Mutating a minibinder against a Salmonella deaminase

The binder covered the N-terminal stretch of the reactive intermediate/imine deaminase from Salmonella, a short strand running into a loop, along with a neighboring acidic loop. All structures and outcomes described here were computed, and none was tested at the bench.

Target: MNVIINSPDAPAAVGPYVQAVKANGFIFVSGCIPLEPETNTLCPGGIKEQTRRVMMNLQAVLNADGLKFSHIVKTTCFIRDMNEFPEFNEVYESFFNGQFPARSCIEVCRLPRDALVEIEAIVSQ

Starting binder, 87 residues: DRVLRASGPELDALVRRAARALRRLLRRVRRELPDDEGERSLIYAALQNGFQLAMIRYAPEFIPSPAARRRFVRAFRRELRRIRAEQ

Structure prediction before any mutation:
């Protein structure tokens, strides 16, 4: 059975999924939405605040396995409003030290809990 | 209800007793863990996830002191890390 990664500093999984699965030298991180880990409620604010919350949740999952953002090889980003892409991008970029992963970013009609942003990641050790 | 009415020293004693009971339970779980690393990781995730959700849903009602809640959470995390390291 593949190793499951779970951080108490990220929102608890409340469905038929785990926070991340380690397989064949990769780590597949479930889409993070901007829930506050301590209350399991949606982070207040707009795209900047919610993107920061998502990146912090992703960081917590990485930290549970001793990994950093530089280990991410691919992100897939889902946002509610492409007009907000510059603001999303500003916060997203700040979590990397100039070493960026491959990325797709798409506009979607709706995300869980009416979130403004969701990000999933593929990580390599 | 009893936790909400407890005084500072009485609440501290109750939290310490709960932490000791939790430690005993986690030690019992450790003795029954499977050899497969993947299966162990799933059990650890389930324990962590279940504890986190229970604290969100029930802890404010039964442990109103934020300091006491943080202390209990730290005790749980410490014991879980310890049994994971011993495997």
């Amino acid at each position: 059975m593949n190793v499951i990664i779970n951080s108490p500093d990220a929102p608890a999984a409340v469905g038929p999924y785990v926070q991340a699965v380690k397989a064949n030298g990769f780590i597949f991180v479930s889409g993070c939405i901007p829930l506050e880990p301590e209350t399991n409620t949606l982070c207040p604010g707009g795209i900047k605040e919610q993107t920061r919350r998502v990146m912090m949740n992703l960081q917590a999952v990485l930290n549970a396995d001793g990994l950093k953002f530089s280990h991410i090889v691919k992100t897939t980003c889902f946002i509610r409003d492409m007009n907000e892409f510059p603001e999303f991008n500003e916060v997203y970029e700040s979590f990397f030290n100039g070493q960026f992963p491959a990325r797709s970013c798409i506009e979607v009609c709706r995300l869980p809990r009416d979130a403004l942003v969701e990000i999933e990641a593929i990580v390599s050790q | 209800d009893r936790v909400l009415r407890a005084s500072g020293p009485e609440l501290d004693a109750l939290v310490r007793r709960a932490a000791r009971a939790l430690r005993r339970l986690l030690r019992r779980v450790r003795r029954e863990l499977p050899d497969d690393e993947g299966e162990r990781s799933l059990i650890y995730a389930a324990l962590q996830n279940g504890f986190q959700l229970a604290m969100i849903r029930y802890a404010p009602e039964f442990i109103p002191s934020p300091a006491a809640r943080r202390r209990f959470v730290r005790a749980f995390r410490r014991e879980l890390r310890r049994i994971r390291a011993e495997q």

The binder's second helix lay along the target from M1 to V14 and reached target P37 to T39, while its third helix met target P8 and D9. Each mutant was built on the best design so far, called the working design, and compared with it. Residues below belong to the binder unless assigned to the target.

G38→S made a much poorer predicted binder, with no reliable placement on the target. G38, in the second helix, had only grazed target M1, N2 and V3. Serine adds just a small polar side chain, and these faint contacts did not explain the loss.

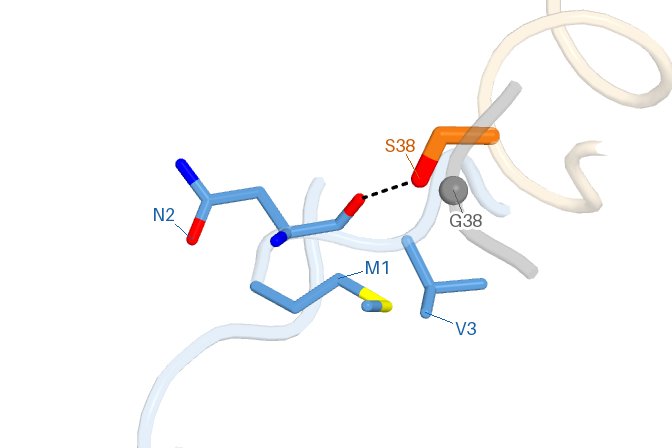
G38→S beside target M1, N2 and V3, with the old side chain in gray, the new one in orange and target residues in blue. These views use one predicted model apiece and draw its polar contacts as dashes; the description keeps to bonds found in a majority of the models.

With I56→E, the modelled interface deteriorated sharply and the binding position became uncertain. I56 had rested against target E38 and T39. Glutamate probably replaced useful nonpolar packing with a negative charge next to an acidic residue.

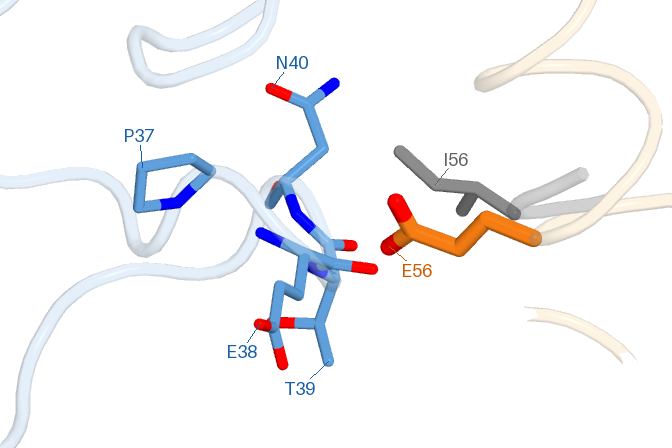
I56→E laid onto the earlier pose, near target P37 to N40.

S41→D + L42→M + A45→G + I56→Y also gave a far poorer predicted binder that could not be placed with confidence. S41 had hydrogen-bonded to the backbone of target I4, L42 had touched target M1 and I4, and A45 had sat against target N6. Aspartate could disrupt that bond, glycine destabilizes helices, and tyrosine might crowd the acidic loop, but their effects were inseparable.

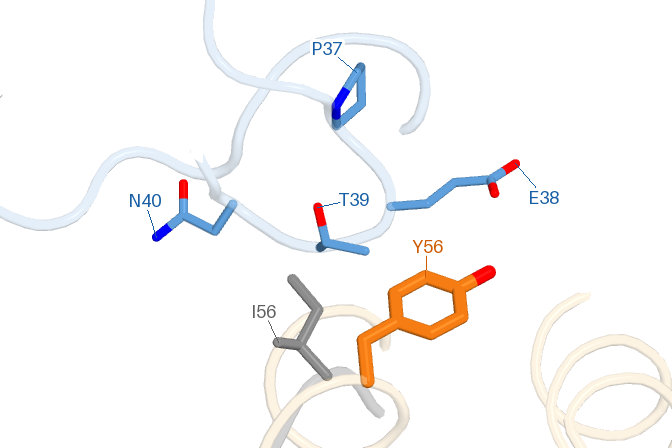
I56→Y laid onto the earlier pose, near target P37 to N40.

For E37→A + A45→N + Q48→I + L53→F, the modelled interface deteriorated greatly, leaving no dependable pose. E37 had contacted target V3, Q48 had hydrogen-bonded to target N6, and L53 had covered target A12 and V14. Isoleucine cannot make that bond, and larger side chains at 45 and 53 may have fitted badly.

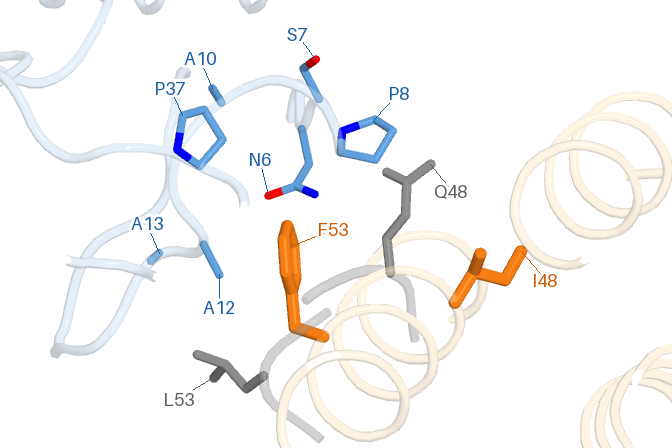
L53→F and Q48→I laid onto the earlier pose, near target N6, P8, A12 and A13.

E37→P + E39→Y + N49→F was a much poorer predicted binder, its orientation unresolved. E37 and E39 had met target V3 and M1, and N49 had hydrogen-bonded to the backbone of target A13. Phenylalanine has no polar group to offer there, and proline may have distorted the helix.

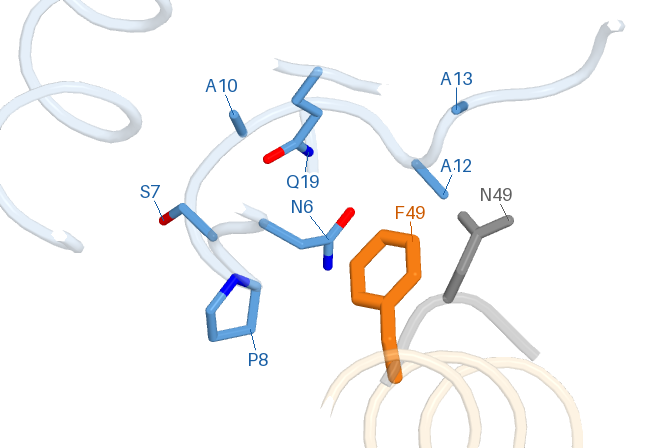
N49→F laid onto the earlier pose, near target N6, A12 and A13.

R70→Y + R77→M, both in the third helix, gave a poorer predicted binder, again without a trustworthy pose. R70 had made no stable contact, but R77 had leaned on target P8 and formed a salt bridge with target D9. Losing that charge pair may have mattered in this design, which remained unchanged from the start.

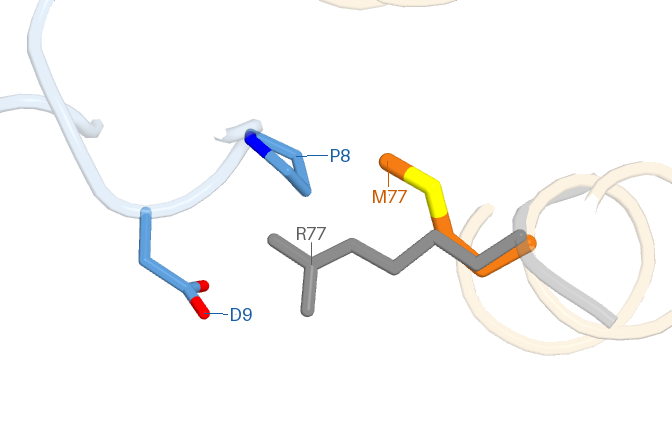
R77→M laid onto the earlier pose, near target P8 and D9.

With E39→R + Q52→K + R70→Y, the modelled interface improved, and the mutant became the working design. Q52 had hydrogen-bonded to the backbone of target A10 and P37, and K52 added that of target P8. Lysine's ammonium group suits a cluster of backbone carbonyls. Y70, V73 and R74 now lay against target E38, drawing more of the third helix into the interface. R39 only brushed target M1, and Q48 lost its contacts. No single mutation could be credited.

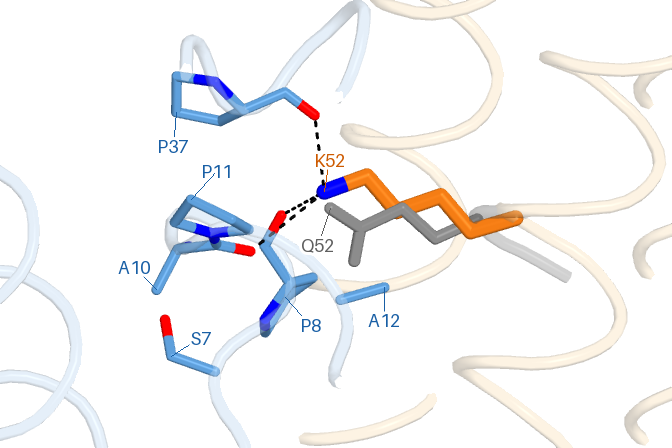
Q52→K among target P8, A10, A12 and P37.

D12→R + P60→R produced a better predicted binder and was carried forward. Position 12, in the first helix, stayed clear of the target. P60 had also lacked a steady contact, whereas R60 hydrogen-bonded to the backbone of target T39, although R74 lost its packing on target E38. The new bond, removal of a helical proline, or added positive charge could each have helped.

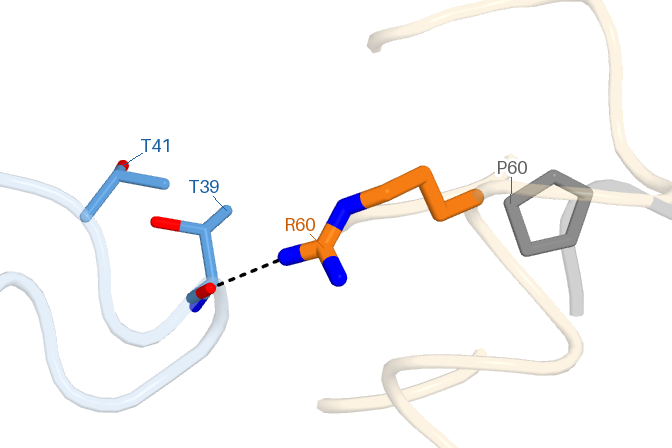
P60→R near target T39 and T41.

R77→M, now alone, improved the modelled interface and was kept. R77 had been touching target P8 and D9 and forming salt bridges with target D9 and E38, while methionine simply lay against target E38. The contacts did not readily explain the gain. The same mutation had been part of a poorer mutant earlier, so its effect seemed to depend on its surroundings, perhaps including K52 or R60.

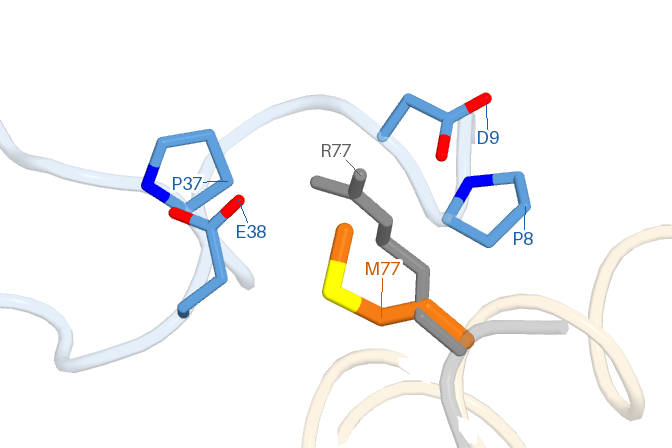
R77→M near target P8, D9, P37 and E38.

E37→L + K52→A + L53→I + I56→Q was a far poorer predicted binder with no convincing docked position. Alanine could not make K52's bonds to the backbone of target P8, A10 and P37, a plausible cause. However, the packing of E37 on target V3, L53 on target A12 and V14, and I56 on the acidic loop was also at stake.

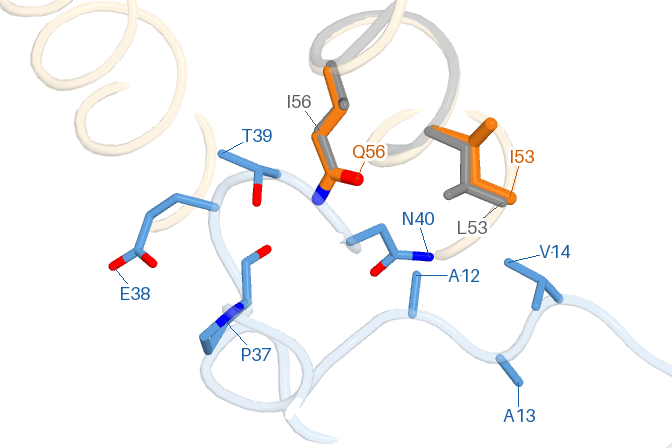
I56→Q and L53→I laid onto the earlier pose, near target A12, V14, E38 and T39.

After R81→M, the modelled interface deteriorated severely and no clear pose emerged. R81, in the third helix, had lain over target P8 and D9 and formed a salt bridge with the latter. Methionine keeps much of the length without the charge, suggesting that target D9 needed a positive partner, especially with R77 gone.

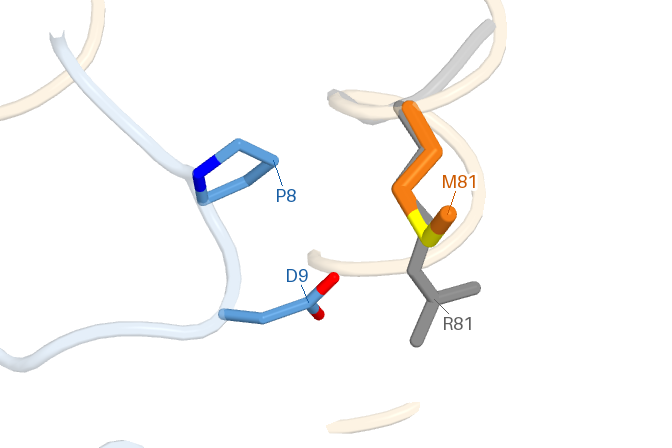
R81→M laid onto the earlier pose, near target P8 and D9.

E32→R + L42→Q + R57→A + R84→A made a much poorer predicted binder. Positions 32 and 57 had no lasting contact before or after. Q42 touched target M1 as well as I4, while S41 lost its packing on target I4. R84 had hydrogen-bonded to the backbone of target N6 and A64, and alanine reached neither, making this the likeliest source of the loss.

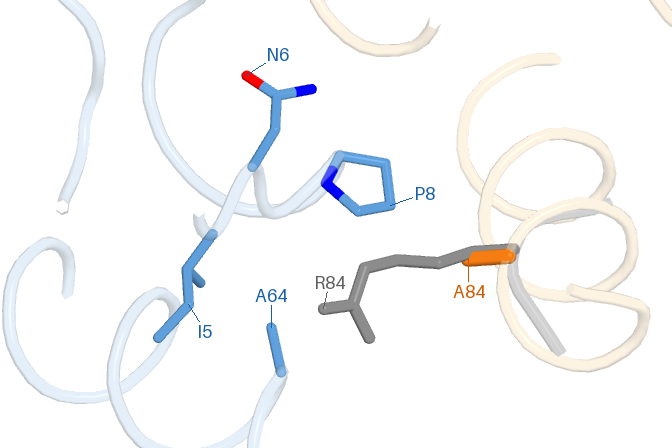
R84→A near target I5, N6, P8 and A64.

G8→E + L33→Y + L42→Q + P66→E improved the modelled interface and became the working design. Q42 lay against target I4 just as leucine had, and S41 regained contact with target V3. Glutamine was evidently tolerated here, so it was unlikely to explain the previous mutant alone. The other positions were away from the target, and replacing glycine and proline with glutamate may have steadied the first and third helices.

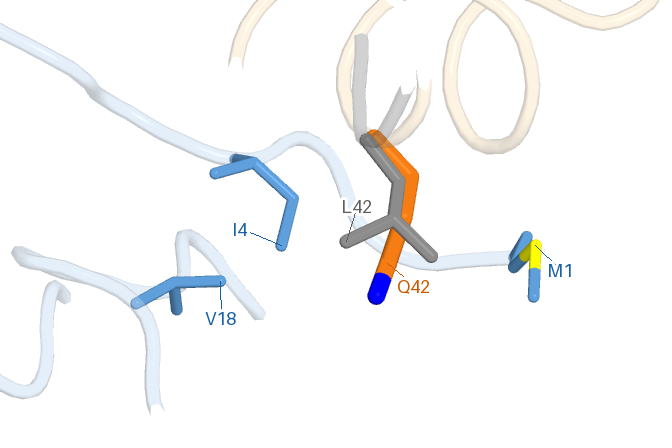
L42→Q near target M1, I4 and V18.

G38→Y + Q42→N + V73→M left the modelled interface about as good as before and was not adopted. Where glycine had scarcely made contact, tyrosine settled against target N2 and I4. N42 still met target I4 and M73 still met target E38, but S41 lost target V3. Since a large ring fitted at 38 in this design, simple crowding was a doubtful explanation for the earlier serine result.

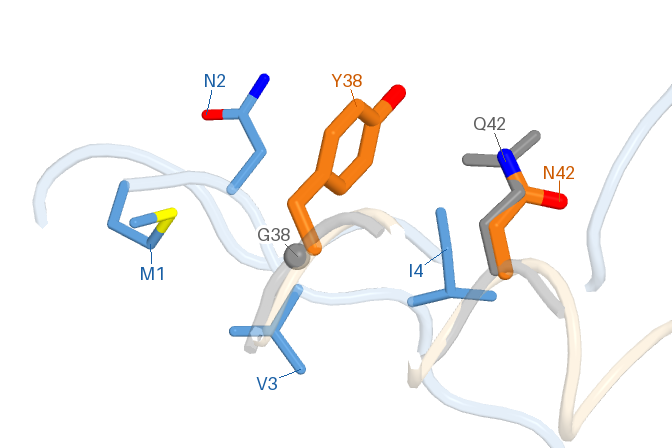
G38→Y and Q42→N beside target M1 to I4.

R81→K was a comparable predicted binder, and arginine stayed. Lysine preserved the packing on target P8 and D9 and the salt bridge to the latter. Set beside the methionine result, this pointed to positive charge as the requirement.

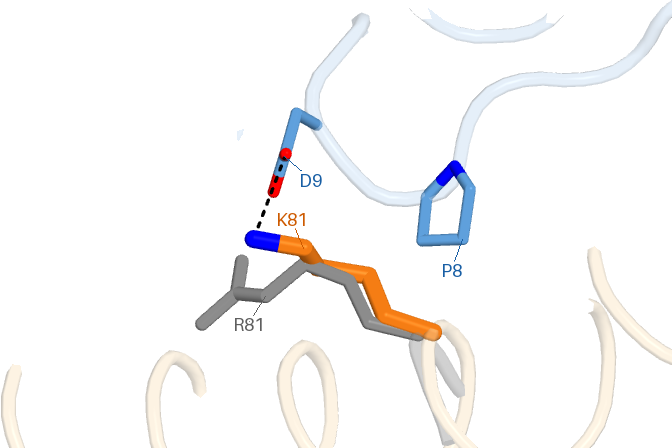
R81→K near target P8 and D9.

With A45→L + R81→K, the modelled interface deteriorated substantially. K81 kept its contacts and had been neutral alone, which implicated leucine. A45 had touched target N6, whereas L45 also pressed on target I4, and the binder shifted. E37 and S41 lost target V3, and the hydrogen bond from S41 to target I4 broke. The larger side chain apparently wedged the helix away from the strand.

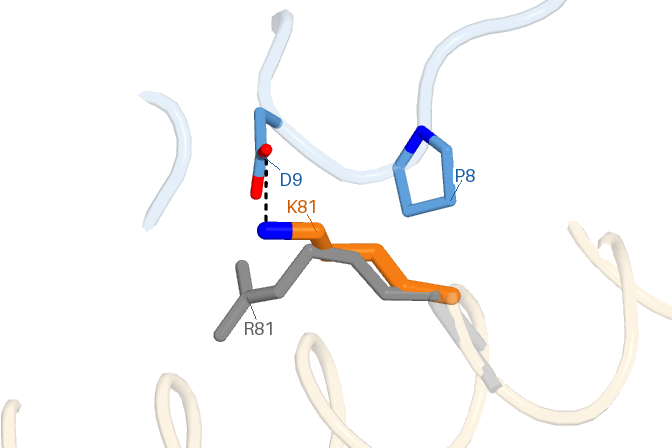
R81→K close to target P8 and D9.

Q42→M + L53→H + R74→I gave a far poorer predicted binder whose placement was uncertain. Q42 had contacted target I4, a site that had accepted several side chains. Histidine brought a polar ring to the nonpolar target A12 and V14, where leucine had sat, and isoleucine removed the salt bridge R74 had been making with target E38. Either could account for the loss.

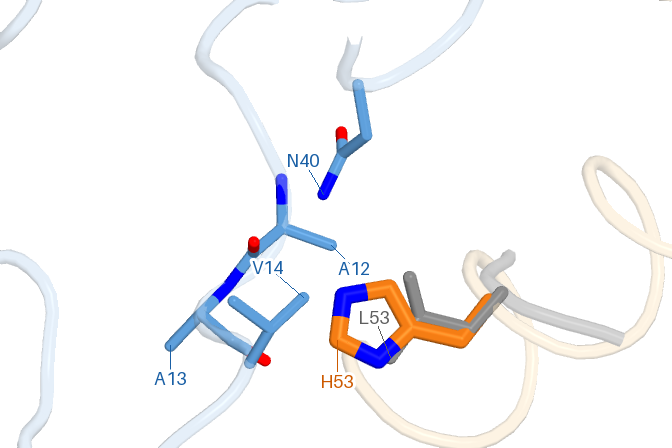
L53→H laid onto the earlier pose, near target A12, A13, V14 and N40.

The best design overall therefore carried G8→E + D12→R + L33→Y + E39→R + L42→Q + Q52→K + P60→R + P66→E + R70→Y + R77→M. It was a far better predicted binder than the start, with a confidently modelled interface, although the bond from R60 was no longer among its steady contacts.

Final binder: DRVLRASEPELRALVRRAARALRRLLRRVRREYPDDEGRRSQIYAALQNGFKLAMIRYAREFIPSEAARYRFVRAFMRELRRIRAEQ

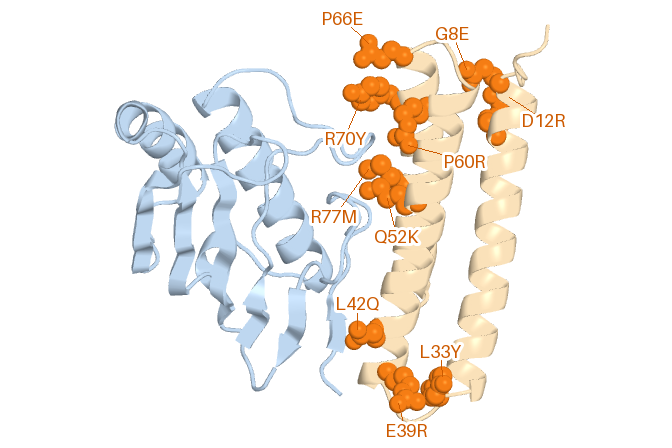
The final complex, with the target pale blue, the binder pale orange and side chains that differ from the start as orange spheres.

Overall, the predictions favored positive charge facing the target's acidic residues and polar groups facing its exposed backbone. The clearest evidence was for arginine or lysine at 81 opposite target D9, alanine over leucine at 45 against target N6, and isoleucine over glutamate at 56 beside target E38 and T39. Methionine was preferred at 77 once the surrounding interface had changed.

Less directly, since these positions changed only in groups, the predictions favored S41, N49, K52 and R84 as hydrogen-bonding partners, leucine at 53 over target A12 and V14, and Y70 and R74 around target E38. Position 42 was comparatively permissive. They argued against bulk at 45, negative charge at 56, loss of charge at 81, serine at 38, and shortening the side chains that reached the target's backbone.